# Designing a minibinder against a Flavobacterium Rieske domain protein

A binder for this site must cover greasy side chains without stranding the polar groups between them. The target, a Rieske domain-containing protein from Flavobacterium, presents a hydrophobic N-terminal helix together with loops and short strands that mix nonpolar residues, charges and exposed backbone. The starting binder is a 79-residue miniprotein with two helices.

Target sequence: MKKIWLLTLFVSVLFSCSDSGKSNKNPNLPNYSVNAYLDTNLPLYSNLKFISNPVFVPNFGAQGLIVIKTGEGTYNAFDAACPNEAANACAPLKIDGLNAVCSCDKSAYNLFSGLGNKEYPLKQYRAQLTGTVLHIYN

Starting binder: NPFSEEEEKEILREIKKITKKIIQILADLIEVRRKDLKAAQKNGASPEIISGLIKIMEFLVKELNKYKEIYEELRSELQ

This is the structural model for those sequences.
């Protein structure tokens, strides 16, 4: 009985609707409006043509964006603000390999998952590629 | 349902922990393959080798994203 119920509980989680903005609840970070267009043909953004080569983009969101290609036509875009610190309390997250690292609390967040070891993950924005232009928005 | 609400939440917390560990393992595997790709590119490896490493990385990222979706659903359920 308990084993069967555990299987049904696990299966129900797997069949839940995904793709909504469920990870947006973070009391530390305000909802900044983001509407950025990055042309991947420009030298500044040419690293975004290749998987696992993250780029920092200043002057969007709370403290800029960290953007990484995750597959063919797929991207992750995150706010560079430390998600477990008050907004603007720390310098922007620093890119270190495939991680973003907070200078204030030394927490590291993986740029493919957005996850670290503290309570809140990276604040993530939507990213959609059209032709060579990456549109990042909330 | 043989479980109390609190027993169900405790079980979900354990599943969430395991899911996070799986995500971390996938992230570590991706890091290893990234280093392999950079080394292969530096050493002038064939286009077949480069393409194979990229395909492996894309597969690992796809798997990571699957478990990330499960993790976020569990996190939402436990709020």
């Amino acid at each position: 009985m308990k084993k069967i119920w555990l299987l049904t509980l696990f299966v129900s989680v797997l069949f839940s609707c995904s793709d909504s903005g469920k990870s947006n609840k973070n009391p530390n970070l305000p909802n900044y409006s983001v509407n950025a267009y990055l042309d991947t043909n420009l030298p500044l953004y040419s690293n975004l043509k290749f998987i696992s080569n993250p780029v920092f983009v200043p002057n969007f969101g709370a403290q800029g964006l960290i953007v990484i290609k995750t597959g063919e036509g797929t991207y992750n875009a995150f706010d560079a603000a430390c998600p477990n610190e008050a907004a603007n309390a720390c310098a922007p997250l620093k890119i270190d390999g495939l991680n973003a690292v907070c200078s204030c609390d030394k927490s590291a967040y993986n740029l493919f998952s957005g996850l670290g070891n503290k309570e809140y993950p990276l604040k993530q924005y939507r990213a959609q590629l059209t032709g060579t232009v990456l549109h990042i928005y909330n | 349902n043989p479980f109390s609400e609190e027993e169900e939440k405790e079980i979900l917390r354990e599943i969430k922990k395991i899911t996070k560990k799986i995500i971390q393992i996938l992230a570590d595997l991706i890091e290893v393959r990234r280093k392999d790709l950079k080394a292969a590119q530096k050493n002038g490896a064939s286009p077949e080798i480069i393409s194979g490493l990229i395909k492996i990385m894309e597969f690992l990222v796809k798997e990571l994203n699957k478990y990330k979706e499960i993790y976020e659903e569990l996190r939402s359920e436990l709020q």

All structures and binding effects described here come from computation, and none has been measured. Each candidate is made from the current lead, the best design up to that point, and compared with it. Mutations are always in the binder.

## 1. A27F/L74A

A27, in the first helix, only grazes target N110, while L74, in the second, rests against target V13. Predicted affinity increases greatly, and this candidate becomes the lead.

F27 spreads across target L98, N99, N110 and F112. A74 has no lasting contact, and the binder's first two residues lose their contacts with target W5. The ring probably fills space that alanine leaves empty, although neither mutation is tested alone.

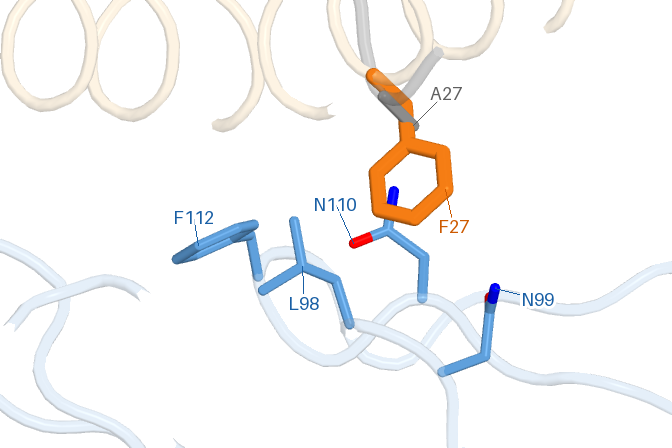
A27F beside target L98, N99, N110 and F112, with the old side chain gray, the new one orange and target residues blue. Throughout, dashed lines are the polar contacts of just the one model drawn; the text counts only contacts that most of the models share.

## 2. I30R/Y71Q

Both residues cover hydrophobic target side chains: I30 lies on F112, and Y71 on L115. Predicted affinity falls sharply.

No reliable binding mode emerges. Putting a charged group and an amide against nonpolar surfaces would cost hydration with little in return.

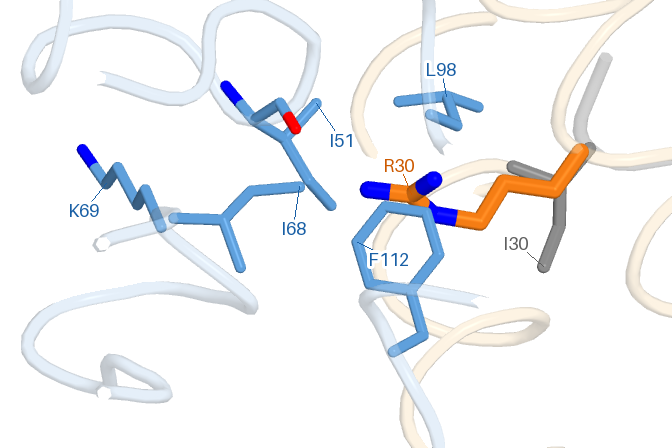
I30R near target I51, L98 and F112, with the variant superimposed on the lead's pose.

## 3. E10A/E72R

Binder E10 forms a salt bridge with target K3, and binder E72 brushes target L115 and P121. Predicted binding is greatly reduced.

The model cannot place this binder with confidence. The missing salt bridge may matter, as may the added positive charge near target K22.

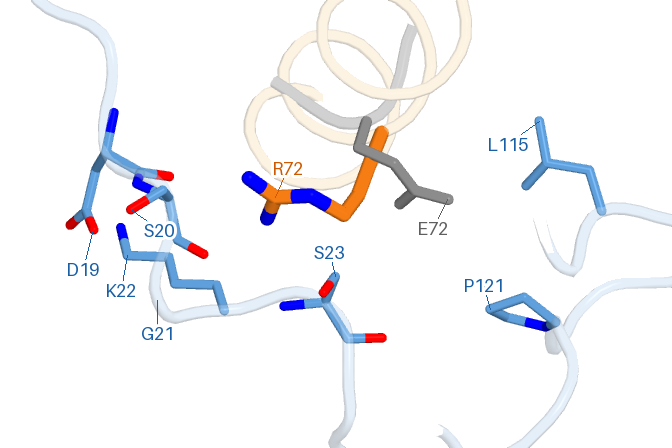
E72R near target K22, L115 and P121, with the variant overlaid on the lead's pose.

## 4. I30Q/M57Y

I30 contacts target F112, while M57, on the second helix, contacts target I51. The pair brings a large decrease in predicted affinity.

The complex has no dependable geometry. Glutamine is a poor match for a phenyl ring, and rigid tyrosine may not fit where flexible methionine does.

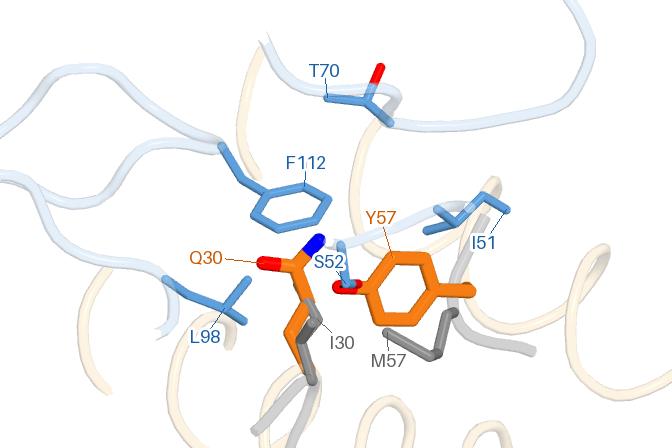
M57Y and I30Q near target I51, S52 and F112.

## 5. I23Y/S76A

I23 lightly touches target N110 and L115, and S76 has no regular partner. Predicted affinity drops steeply.

No convincing pose is found. Tyrosine may crowd the face of the helix that carries binder F27, but that remains conjecture.

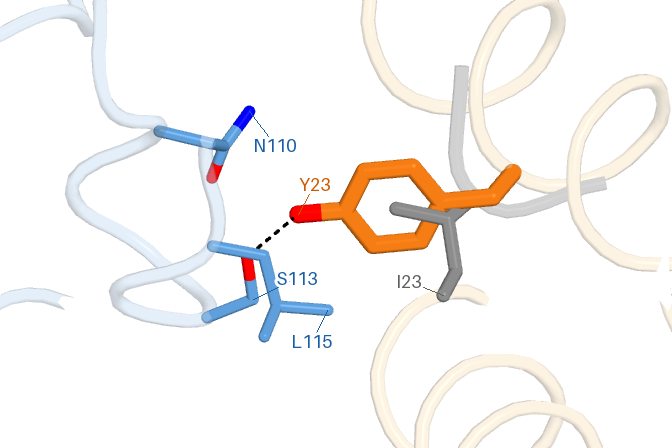
I23Y beside target N110, S113 and L115.

## 6. E58P/E73N

E58 sits against target G71, and E73 grazes target L14 and S18. Predicted binding is much reduced.

The binder shifts, with P58 meeting target I51, and N73 touching target S16 and hydrogen bonding to the backbone of target V13. Proline cannot donate a backbone hydrogen bond, so it may distort the second helix.

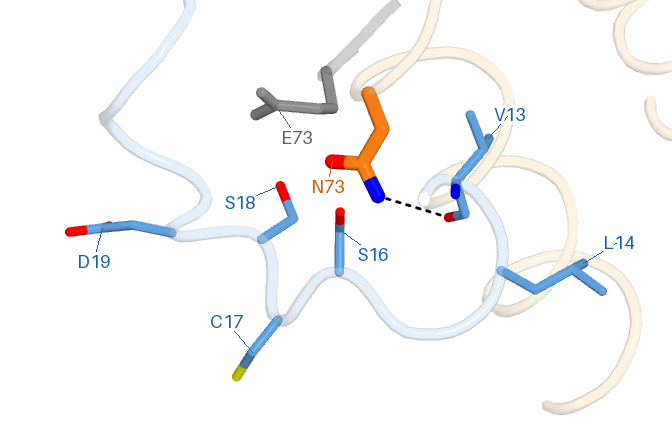
E73N near target V13, L14 and S16.

## 7. M57F/R75K

M57 rests on target I51, while R75 makes glancing contact with target S23, E119 and P121. Predicted affinity decreases substantially.

Yet F57 reaches target I51, S52 and F112, and K75 hydrogen bonds to the backbone of target E119. These added contacts do not explain the loss.

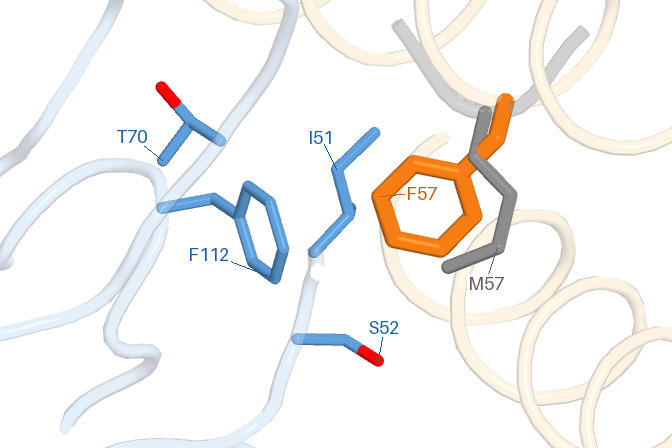
M57F among target I51, S52, T70 and F112.

## 8. F3M/E58T

F3, in the binder's N-terminal loop, lies against target L6, and E58 against target G71. Predicted affinity falls a long way.

The binding mode becomes uncertain. Threonine is shorter than glutamate and less suited to a helix, which could loosen contact around target G71. The methionine may also contribute.

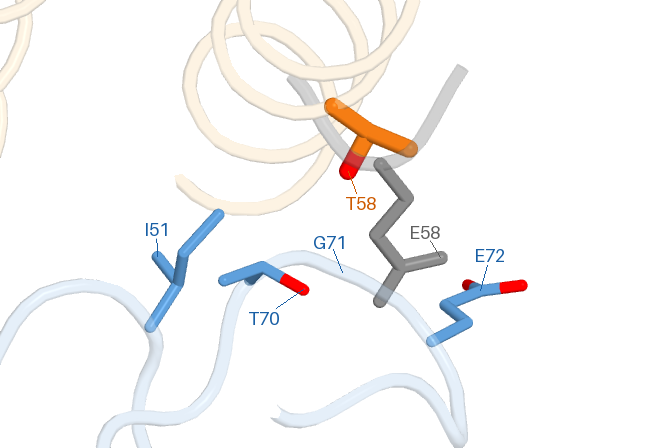
E58T near target I51, G71 and E72.

## 9. R34H/E72D

R34 hydrogen bonds to the backbone of target S52 and lies along target S52, G97 and L98. Binder E72 skims target L115 and P121. Predicted binding is improved, and both mutations enter the lead.

H34 hydrogen bonds to target S52 while staying against L98, D72 meets target K22, and binder I23 settles onto target L115. A compact polar ring may suit this mixed surface, and aspartate complements lysine in charge. Either could account for the gain.

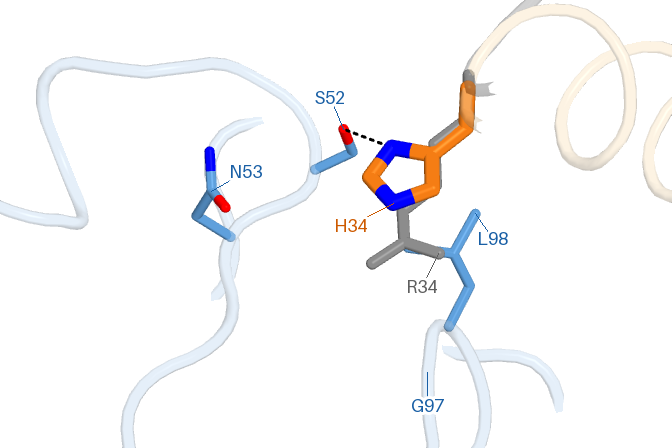
R34H beside target S52, G97 and L98.

## 10. Y71W/S76N

Y71 covers target L115, and S76 just reaches target K22 and S23. Predicted binding is essentially unchanged, so the lead stands.

W71 still covers target L115, while N76 contacts target K22 and S23 and hydrogen bonds to the latter's backbone. Binder M57 and R75 lose contact with target I51 and P121, respectively, perhaps offsetting any benefit.

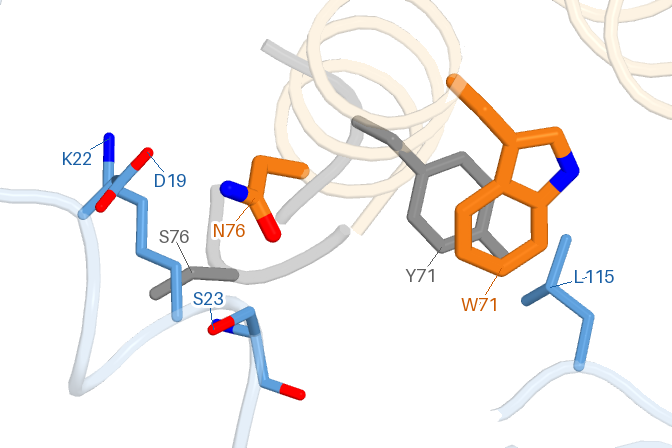
S76N and Y71W near target K22, S23 and L115.

## 11. E58A/Y71W

In the current lead, E58 lies on target G71 and hydrogen bonds to the backbone of target E72, close to that residue's negative charge. Y71 contacts target L115. Predicted affinity decreases markedly.

A58 scarcely reaches target I51, W71 contacts target L115 and P121, and binder H34 loses its hydrogen bond to target S52. Because Y71W is tolerated in candidate 10, the loss of glutamate is the likelier cause.

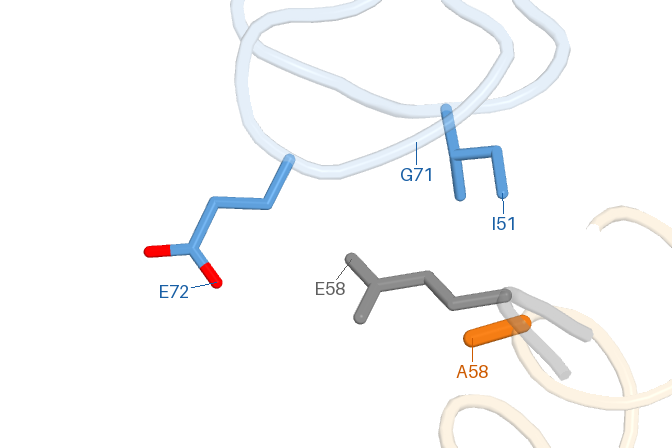
E58A near target I51, G71 and E72.

## 12. F3E/E58K

F3 now touches target W5 and L9, and E58 holds the target's G71–E72 segment despite the neighboring like charge. There is a steep fall in predicted affinity.

K58 forms a salt bridge with target E72, but E3 finds no stable partner, and binder H34 and M57 let go of target S52 and I51. Glutamate's fit against the backbone may matter more than charge pairing, though F3E confounds the comparison.

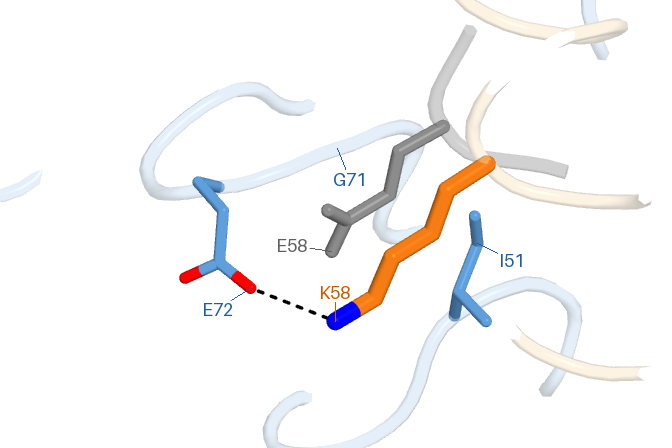
E58K near target I51, G71 and E72.

## 13. I30V/M57I/S76N

I30 and M57 contact target F112 and I51, respectively, and S76 grazes target K22 and S23. Predicted affinity decreases.

V30 and I57 keep their partners, and N76 skims target K22. However, binder H34 and E58 lose their hydrogen bonds to the target. Even conservative changes of shape may reseat the helices enough to disturb nearby polar contacts.

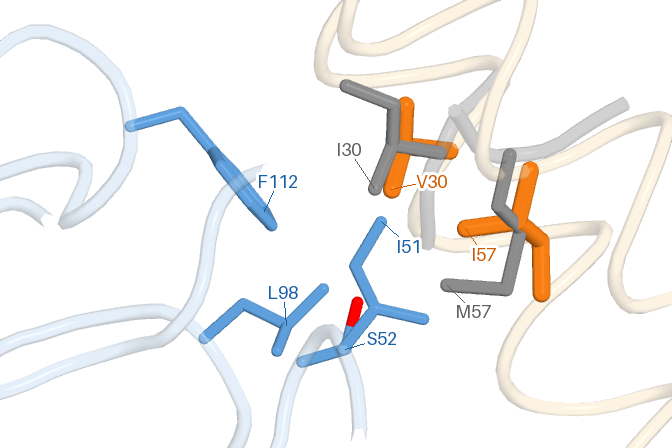
I30V and M57I near target I51, L98 and F112.

## 14. I54E/V61A/L64I

Along the second helix, I54 has no persistent contact, V61 touches target T70 and F112, and L64 touches target F112 and S113. Predicted affinity rises, making this the current lead.

E54 reaches target I51, which binder M57 no longer contacts, while A61 and I64 keep their predecessors' partners. Binder I11 also leaves target L6. The smaller alanine and reshaped branch may fit better around target F112, but the three effects cannot be separated.

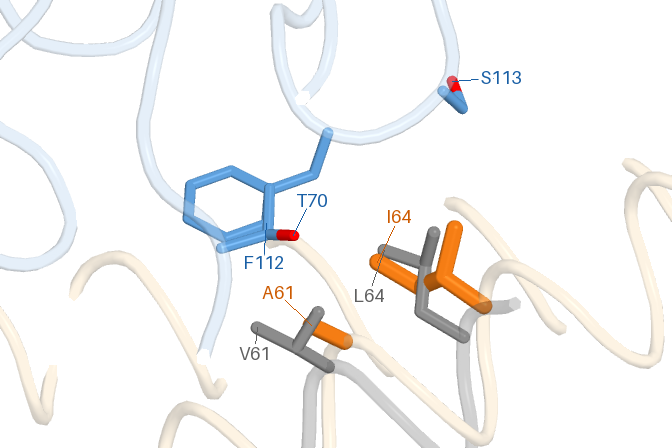
L64I and V61A against target T70, F112 and S113.

## 15. F3I/I15E

Both positions face the target's N-terminal helix, F3 at L6 and I15 at F10 and V11. Predicted binding stays about the same, and neither mutation is kept.

I3 makes no lasting contact, and E15 lies against target L7. Tolerance of a charge here suggests that these hydrophobic contacts contribute little.

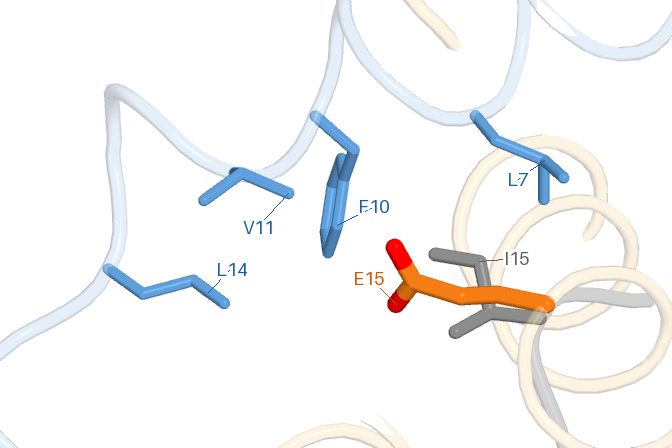
I15E near target L7, F10 and V11.

## 16. F27Y/S76I

F27 spans target L98, N99, N110 and F112, while S76 brushes target K22 and S23. Predicted affinity holds roughly level, leaving the lead in place.

Y27 preserves the ring's contacts with target L98, N110 and F112 and hydrogen bonds to N99. I76 lies along target K22, S23 and N24. The new hydrogen bond may only repay the cost of taking its partners out of water.

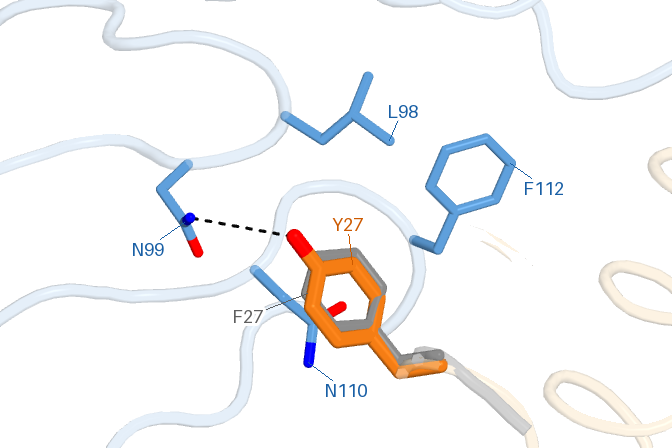
F27Y among target L98, N99, N110 and F112.

## 17. H34K/R75K

H34 hydrogen bonds to target S52 and touches L98. R75 hydrogen bonds to the backbone of target E119 and touches P121. Predicted binding is severely reduced.

Neither lysine engages the target steadily, the binder moves, and its K68 releases target S113. Lysine lacks the flat groups of histidine and arginine, which may help secure these widely separated sites.

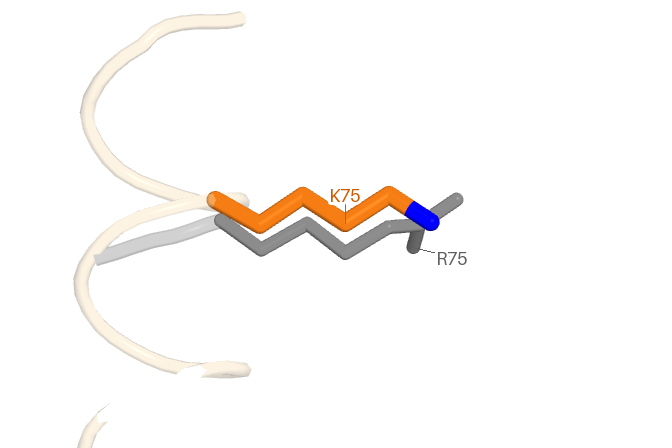
R75K, with the old binder superimposed on the new pose and no target residue near enough to draw.

## 18. H34Q/K68W/S76T

H34 engages target S52 and L98. K68 hydrogen bonds to the backbone of target S113 and lies along S113 and L115, while S76 grazes target K22 and S23. Predicted affinity falls.

Q34 and W68 retain hydrogen bonds to the same target residues, W68 also reaches target K22, and T76 skims target S23. Binder E73 and R75 lose contact with target L14 and P121, so the bulky tryptophan may displace this end of the helix.

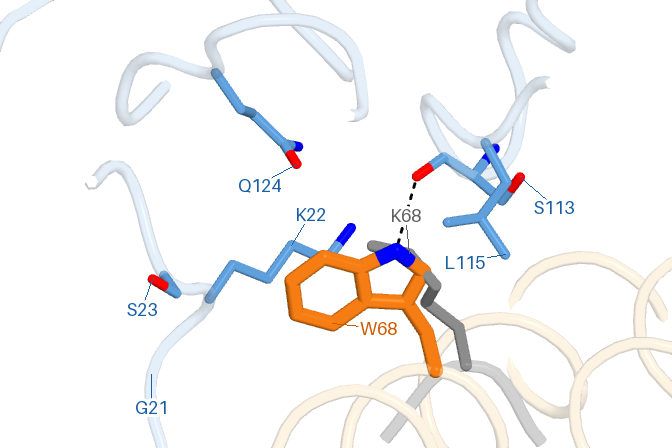
K68W near target K22, S113 and L115.

## 19. I30L/E54L/K68P

I30 touches target F112, E54 touches target I51, and K68 holds target S113 and L115. Predicted affinity decreases drastically.

Both leucines keep those partners, and L30 adds target L98, but P68 disengages and the binder shifts. Binder F27 and Y71 lose target F112 and L115, and binder K20 loses its hydrogen bond to the backbone of target G116. A proline-induced bend is a plausible cause.

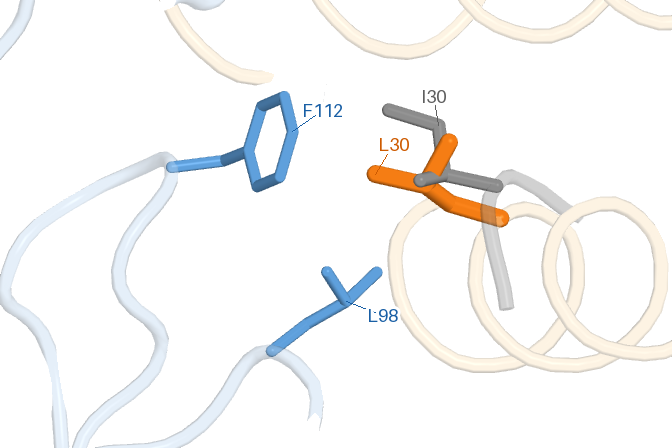
I30L beside target L98 and F112.

## The resulting design

Candidate 14 is the best overall, carrying A27F/R34H/I54E/V61A/L64I/E72D/L74A. Its predicted affinity is far above that of the starting binder, and its interface is modelled with confidence.

Final binder: NPFSEEEEKEILREIKKITKKIIQILFDLIEVRHKDLKAAQKNGASPEIISGLEKIMEFLAKEINKYKEIYDEARSELQ

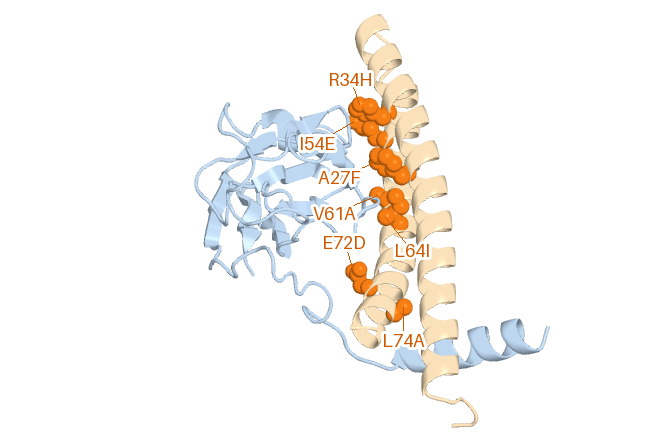
The final complex, with the target pale blue, the binder pale orange and side chains that differ from the start as orange spheres.

## What this target wants from a binder

The predictions favor close hydrophobic packing around target F112 and L98: phenylalanine or tyrosine at binder position 27, isoleucine at 30, and alanine and isoleucine at 61 and 64. Target L115 suits binder I23 and an aromatic residue at 71.

Around this core, they favor hydrogen bonds from binder H34 to target S52, and from binder E58, K68 and R75 to the backbone of target E72, S113 and E119. The best design also has acidic residues at binder positions 54 and 72. Binder positions 3, 15 and 76 appear more forgiving.

Since mutations come in groups, the cautions are inferences. The predictions argue against helical prolines, polar residues at binder position 30, aromatic bulk at 23 or 57, lysine at 34 or 75, and replacing E58 even to relieve charge repulsion. They favor preserving this network over adding contacts at its expense.